Q: The target is the 10 kDa chaperonin: MKAVGLYLIVEKEKQGAQKTEGGLLIAENAREDIRYAKASVISAGADIVGIKAGDAIYYDRHAGHSIELDNKVYNVIKAQDVVVIL

The starting minibinder is: GIKAKLIKVKAGERAKVDFDANAELIVFPMGKDSGYTVDDVIKEVKKDVGVDLSEIKDLLKEFAKDAELLIVAVDKKGDVQILAIPASSSNN

The predicted pose of the binder on its target:
């Protein structure tokens, strides 16, 4: 999976979830006031400086687009959408 | 020839790639200000995946005309999916 230019492909860290007999619940602390998402960088475009695959980041969770591959969800964001590199 | 499936993703919807986890995916920023042309996409896909999309170049130009992103996915068998993602909040 490869991003190009100034784009990143990231995988969001799961928000805390409680599993019930019938399903998966999102924990209360994953509420609407959480603006930023923690993610792992899967691929960083070649024009990006300072962010590479394997890095952990926080980014604006409303940015970008979602891709589904093999029932896993990834997000495509711009380098400018990253607020923290961990 | 190439067996390629071309899919326009509806605005606001998730781009679903219909391959397994072993597929090669490349995500290209498209449009005037992003800097990637269809010629660039064809060149990069051939370099990275070994698939030559040049025979469908004119079709790709029309297909990608309004796309913000192109996703090119190639499975282990060499089957290709190309998904066009429009700008998330714009109407044409």
């Amino acid at each position: 999976m490869k991003a190009v230019g100034l784009y990143l492909i990231v995988e969001k860290e799961k928000q805390g979830a409680q599993k019930t007999e019938g399903g998966l619940l999102i924990a209360e602390n994953a509420r609407e006031d959480i603006r930023y998402a923690k993610a792992s960088v899967i691929s960083a475009g070649a024009d990006i400086v300072g962010i590479k695959a394997g890095d952990a980041i926080y980014y604006d969770r409303h940015a970008g687009h979602s891709i589904e591959l093999d029932n896993k969800v990834y997000n495509v964001i711009k380098a400018q959408d990253v607020v923290v590199i961990l | 020839g190439i067996k390629a499936k071309l899919i326009k993703v509806k605005a606001g919807e998730r781009a679903k790639v219909d391959f397994d986890a072993n597929a090669e995916l490349i995500v290209f920023p498209m449009g005037k200000d992003s800097g990637y042309t269809v010629d660039d996409v064809i060149k990069e896909v051939k370099k990275d995946v070994g698939v030559d999309l040049s025979e469908i170049k004119d079709l790709l130009k029309e297909f990608a005309k309004d796309a913000e992103l192109l996703i090119v996915a190639v499975d282990k068998k060499g089957d290709v999916q190309i998904l066009a993602i429009p700008a998330s909040s714009s109407n044409n």

A: Every structure and every effect on binding here is a computer prediction, not a measurement.

Q: What does Leu69Met do, in the binder's third strand?

A: Leu69 rests against the target's Tyr7, His65 and Val76. The replacement is expected to help, and it is carried forward. Methionine keeps those neighbours, while binder Val27 now reaches Tyr7 and the backbone of binder Glu68 hydrogen-bonds to it. Binder Ile26 loses touch with target Lys2. A flexible, unbranched side chain may let the surroundings settle closer around Tyr7.

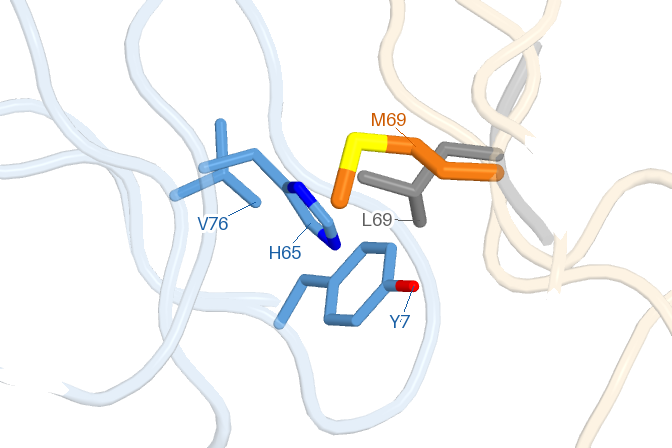
Leu69Met beside target Tyr7, His65 and Val76, with the old side chain gray, the new one orange and target residues blue. The close-ups each come from a single predicted structure, whose polar contacts are dashed; the discussion ignores those that don't recur across predictions.

Q: What about Gly31Asp, in a binder loop?

A: Gly31 has no lasting contact with the target. Aspartate is expected to help, so it joins Met69 in the best design so far. It forms a salt bridge with target Lys78, and this charge pairing is the likely benefit. Binder Ile26 and Tyr36 also pick up contacts with target Lys2 and Gly5, respectively.

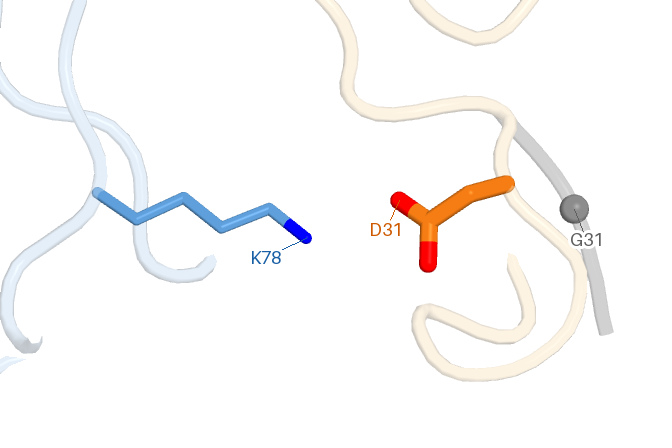
Gly31Asp with target Lys78.

Q: With Asp31 present, what happens with Met69Leu?

A: Binder Met69 touches target Tyr7, His65 and Val76. Going back is expected to hurt badly, so methionine stays. Leucine meets the same residues and binder Asp31 gains a hydrogen bond to Tyr7, but binder Val27 and Glu68 lose their links to that tyrosine. This again suggests that the fit around Tyr7 matters, though the contacts don't explain why the loss exceeds the earlier gain.

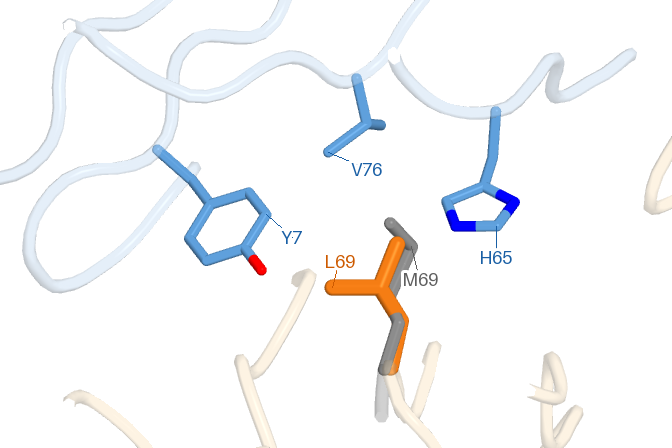
Met69Leu with target Tyr7, His65 and Val76.

Q: How does the charge reversal Arg14Glu fare?

A: Arg14, in a binder loop, lies across target Ser66, Ile67, Glu68 and Val73, forming a salt bridge with that glutamate. Little change is expected, and arginine is retained. Glu14 gives up the bridge and the Ile67 contact, and puts a negative charge near target Glu68. The bridge apparently adds little, perhaps because water screens the charges.

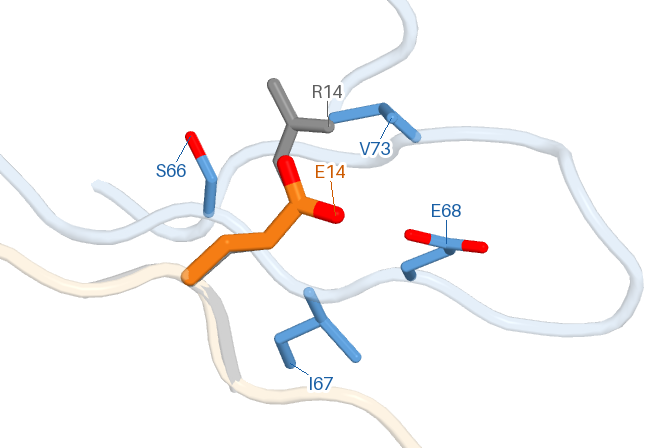
Arg14Glu with target Ser66, Ile67, Glu68 and Val73.

Q: And Asp48Val, in the binder's first helix?

A: Asp48 sits against target Lys2 and pairs with its charge. The variant is predicted to bind about as well, and is not adopted. Valine still touches Lys2 without the salt bridge, while binder Ile26 slips away from that lysine. Binder Glu44 also pairs with Lys2, which may cushion the loss.

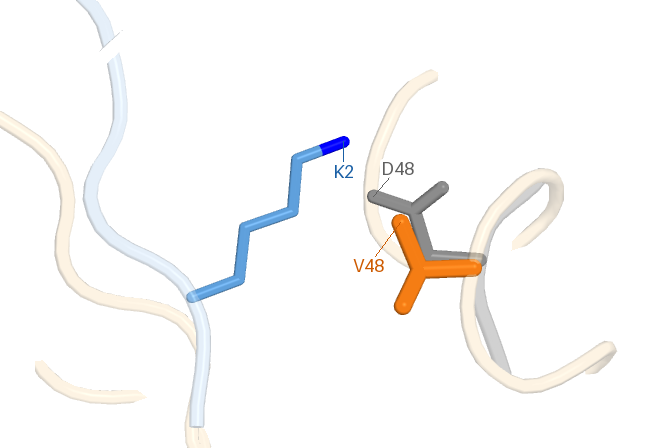
Asp48Val with target Lys2.

Q: What does Val27Ala do, in the binder's second strand?

A: Val27 makes backbone hydrogen bonds with target Lys2 and Val4, and nestles against Tyr7, Ile9 and Val76. Alanine is expected to hurt. The backbone bonds survive, but the side chain reaches only Val76, and binder Leu25 shifts from target Leu69 to Ile67. A methyl group probably leaves this hydrophobic patch underfilled.

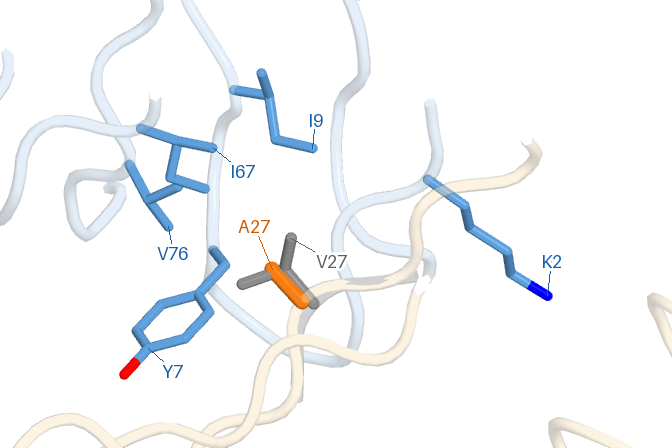
Val27Ala with target Lys2, Tyr7, Ile9, Ile67 and Val76.

Q: On the same strand, what about Leu25Val?

A: Binder Leu25 contacts target Met1 and Leu69, and its backbone hydrogen-bonds to that of Lys2. This replacement is expected to be neutral, so leucine remains. Valine keeps Met1 and the backbone bond but falls short of target Leu69, suggesting that this contact is dispensable.

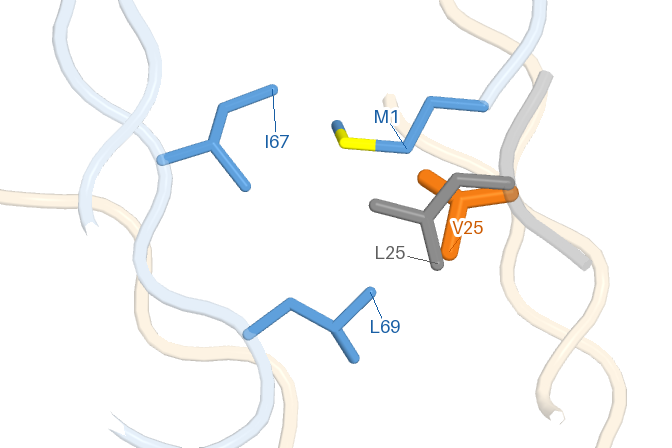
Leu25Val with target Met1, Ile67 and Leu69.

Q: How does Pro29Ala turn out?

A: Pro29, further along that binder strand, leans on target Val4 and Tyr7. Alanine is expected to hurt greatly. The binder can no longer be placed reliably on the target, so there are no new contacts to interpret. Proline's ring may supply both a snug nonpolar surface and a restraint on the backbone.

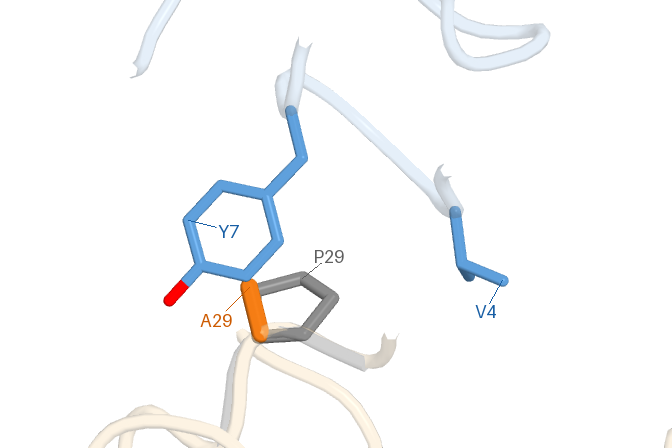
Pro29Ala laid onto the earlier design's pose, with target Val4 and Tyr7.

Q: What happens with Val27Ile?

A: Binder Val27 covers target Tyr7, Ile9 and Val76 while pairing with the target's backbone. No real difference is expected, and valine stays. Isoleucine preserves all of this and also reaches target Ile67, while binder Ile26 loses target Lys2. The patch seems to have room for an extra carbon without needing it.

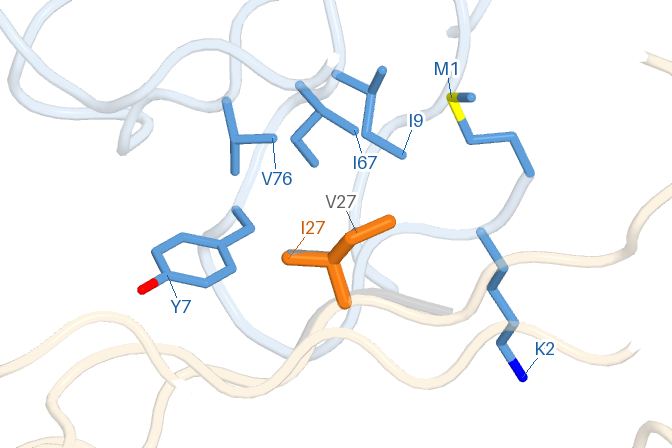
Val27Ile with target Tyr7, Ile9, Ile67 and Val76.

Q: And Leu25Pro?

A: Binder Leu25 lies against target Met1 and Leu69 and bonds to the backbone of Lys2. This one is expected to hurt severely, and no dependable bound arrangement emerges. Proline lacks the amide hydrogen used in strand pairing and fits poorly into a regular strand, so it probably disrupts the pairing that valine preserves.

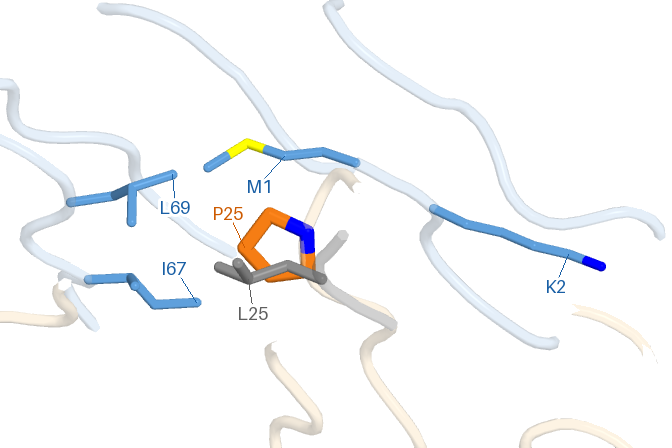
Leu25Pro laid onto the earlier design's pose, with target Met1, Lys2, Ile67 and Leu69.

Q: What does Pro29Val do?

A: Binder Pro29 presses its ring against target Val4 and Tyr7. Valine is expected to hurt a great deal, leaving the binder's position uncertain. Since valine is nonpolar and close to proline in size, this result and the alanine one point to a need for the ring's particular shape or rigidity.

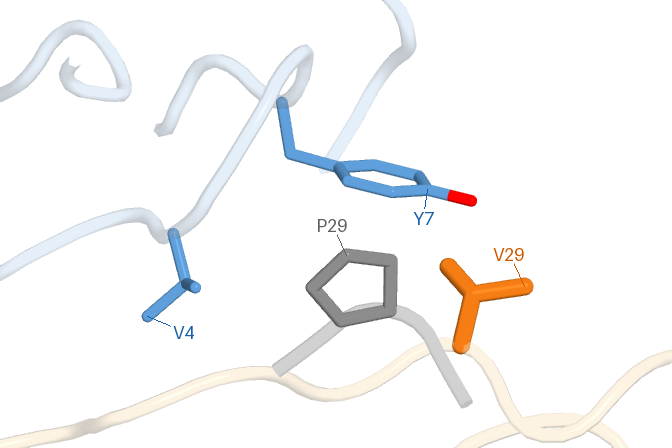
Pro29Val with target Val4 and Tyr7.

Q: What about Phe19Val, in a binder loop?

A: Phe19 only grazes target Leu69 and Asp70. The replacement is expected to hurt. Valine still brushes Leu69, and such faint contacts don't explain the result. The aromatic ring might instead support the binder's own fold.

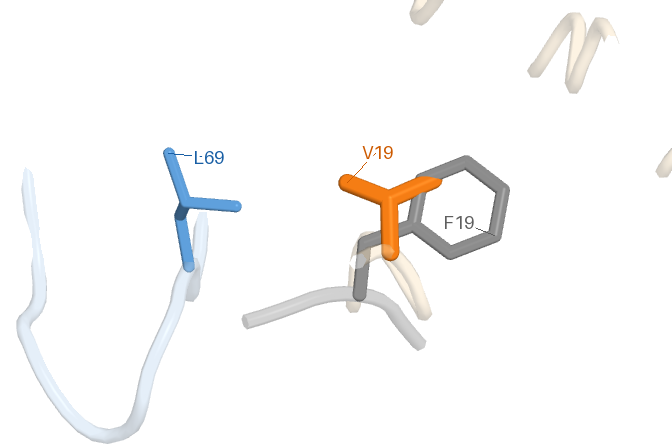
Phe19Val with target Leu69.

Q: How does Val27Pro fare?

A: Binder Val27 pairs with the backbone of target Lys2 and Val4 and touches Tyr7, Ile9 and Val76. Proline here is expected to hurt. It contacts target Ile9, Ile67 and Val76, but loses Tyr7 and the backbone bonds. Among other shifts, binder Pro29 parts from target Val4, and binder Glu44 from Lys2. New contacts, including a hydrogen bond from binder Tyr36 to the backbone of target Gly5, apparently cannot make up for the broken strand pairing.

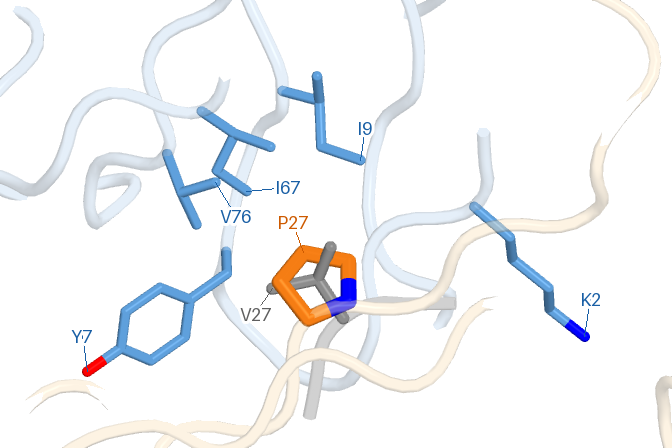
Val27Pro with target Lys2, Tyr7, Ile9, Ile67 and Val76.

Q: What comes of Ala15Tyr?

A: Ala15, in a binder loop, makes backbone hydrogen bonds with target Ser66 and Glu68 and touches Ile67. Tyrosine is expected to hurt heavily, and the model gives no trustworthy complex. With the backbones so close together, there is probably too little room for a large ring.

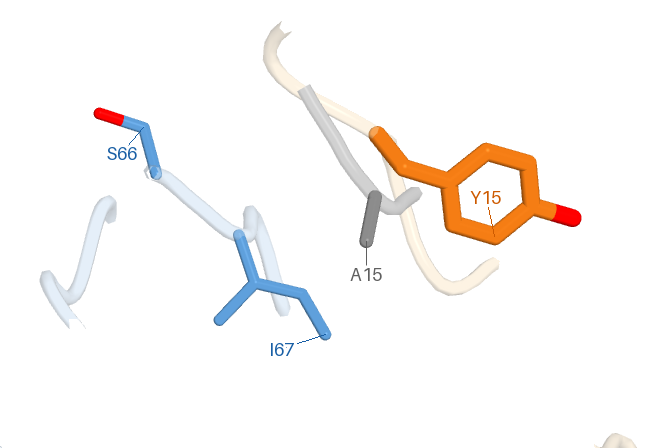
Ala15Tyr with target Ser66 and Ile67.

Q: And Met69Arg?

A: Binder Met69 sits among target Tyr7, His65 and Val76. Arginine is expected to hurt sharply. It hydrogen-bonds to Tyr7 and lies against Tyr7, Gly64 and His65, but leaves Val76. Binder Glu68 loses its hydrogen bonds to Tyr7 and His65, although the backbone of binder Glu13 gains one to His65. A charged tip likely suits this largely nonpolar site poorly and unsettles its neighbours.

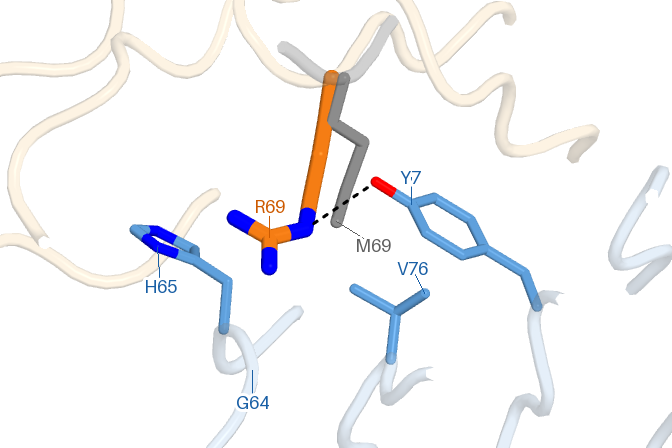
Met69Arg with target Tyr7, Gly64, His65 and Val76.

Q: What does Leu25Ile do?

A: Binder Leu25 meets target Met1 and Leu69 and the backbone of Lys2. Predicted binding is essentially unchanged, and leucine is kept. Isoleucine makes the same contacts, though binder Arg14 lies less closely against target Ile67 and Glu68. Taken with valine and proline, this suggests that strand pairing matters more here than exact side-chain shape.

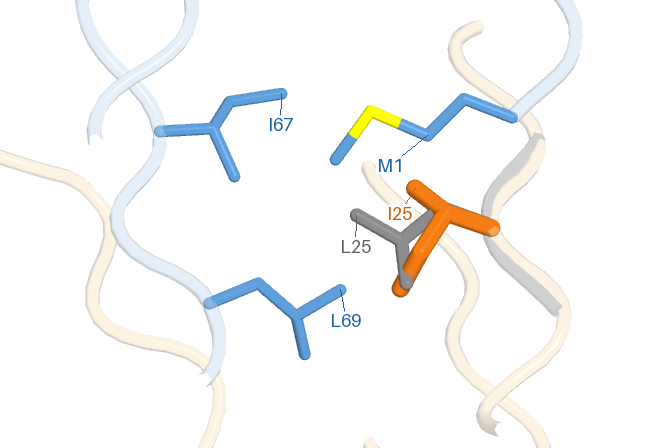
Leu25Ile with target Met1, Ile67 and Leu69.

Q: What about Ile85Ala, in the binder's fourth strand?

A: Ile85 rests on target His65. Alanine is expected to help, and this variant becomes the best design so far. Ala85 hardly reaches His65, but binder Ser88 now hydrogen-bonds to the backbone of target Gly64, and binder Ser34 to target Lys78. Binder Ala15 and Ile26 lose their packing against target Ile67 and Lys2, respectively. Removing bulk may let the binder settle so that its loops reach these polar partners.

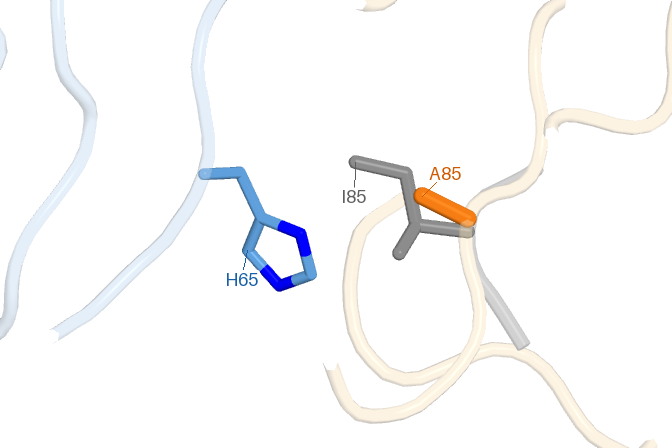
Ile85Ala with target His65.

Q: With Ala85 in place, how does Met69Ile fare?

A: Binder Met69 still contacts target Tyr7, His65 and Val76. Isoleucine is expected to hurt. It misses Val76, and binder Val27 loses Tyr7, as it does with leucine. Among other rearrangements, binder Arg14 trades its salt bridge with target Glu68 for a hydrogen bond to Ser66. Branched side chains seem unable to match methionine's reach and flexibility here.

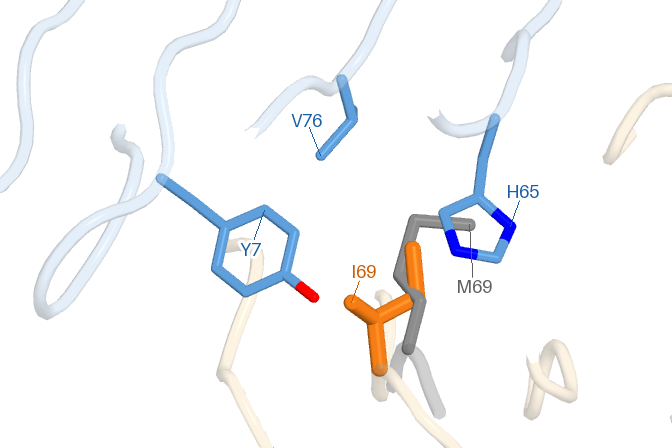
Met69Ile with target Tyr7, His65 and Val76.

Q: And Glu68Ala, in the binder's third strand?

A: Binder Glu68 hydrogen-bonds to target Tyr7 through its backbone and to His65 through its side chain. Alanine is expected to hurt badly, with no convincing placement on the target. Losing the carboxylate that engages His65 is a plausible cause, though an effect on the binder's own structure is also possible.

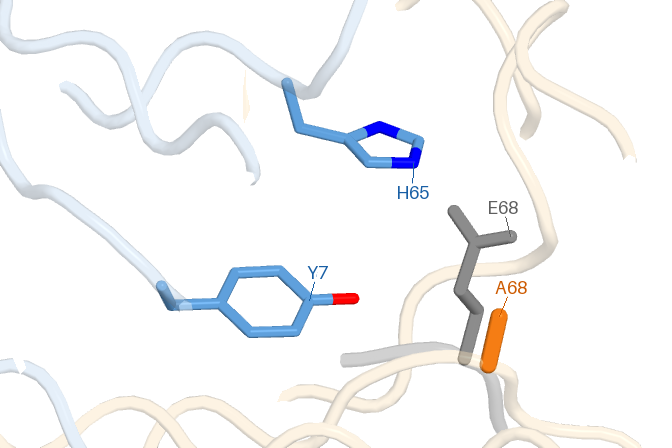
Glu68Ala with target Tyr7 and His65.

Q: Which design is best overall?

A: The one carrying Gly31Asp+Leu69Met+Ile85Ala. Together these replacements are expected to help greatly relative to the start, and the interface is modelled with confidence.

Its sequence is: GIKAKLIKVKAGERAKVDFDANAELIVFPMDKDSGYTVDDVIKEVKKDVGVDLSEIKDLLKEFAKDAEMLIVAVDKKGDVQILAAPASSSNN

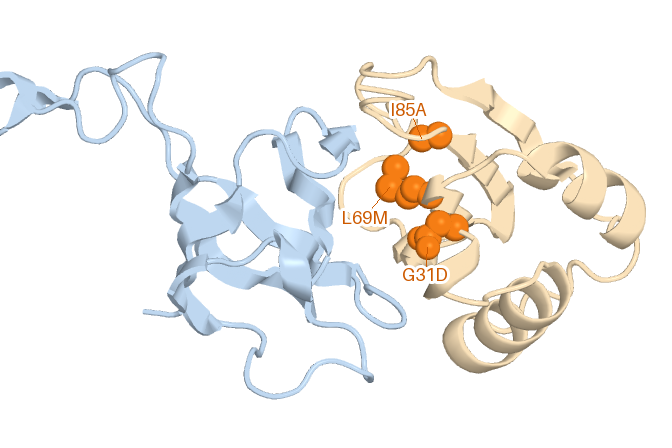
The whole final complex, with the target pale blue, the binder pale orange and the side chains that differ from the start as orange spheres.

Q: What does this target want from a binder?

A: The predictions favor backbone pairing along two stretches of the target: binder positions 25 and 27 with target Lys2 and Val4, and binder positions 15 and 17 with target Ser66 and Glu68. They also favor close nonpolar packing around target Tyr7, Ile9 and Val76, supplied by valine or isoleucine at binder position 27, proline at 29 and methionine at 69. Position 25 accepts leucine, isoleucine or valine.

Around that core, they favor glutamate at binder position 68 facing target His65, aspartate at 31 facing target Lys78, a small alanine at 85, and keeping phenylalanine at 19. The salt bridges from binder Arg14 and Asp48 each appear dispensable. The things to avoid in the binder, by these predictions, are proline at 25 or 27, a bulky ring at 15, alanine at 27 or 68, loss of the proline at 29, and a branched or positively charged side chain at 69.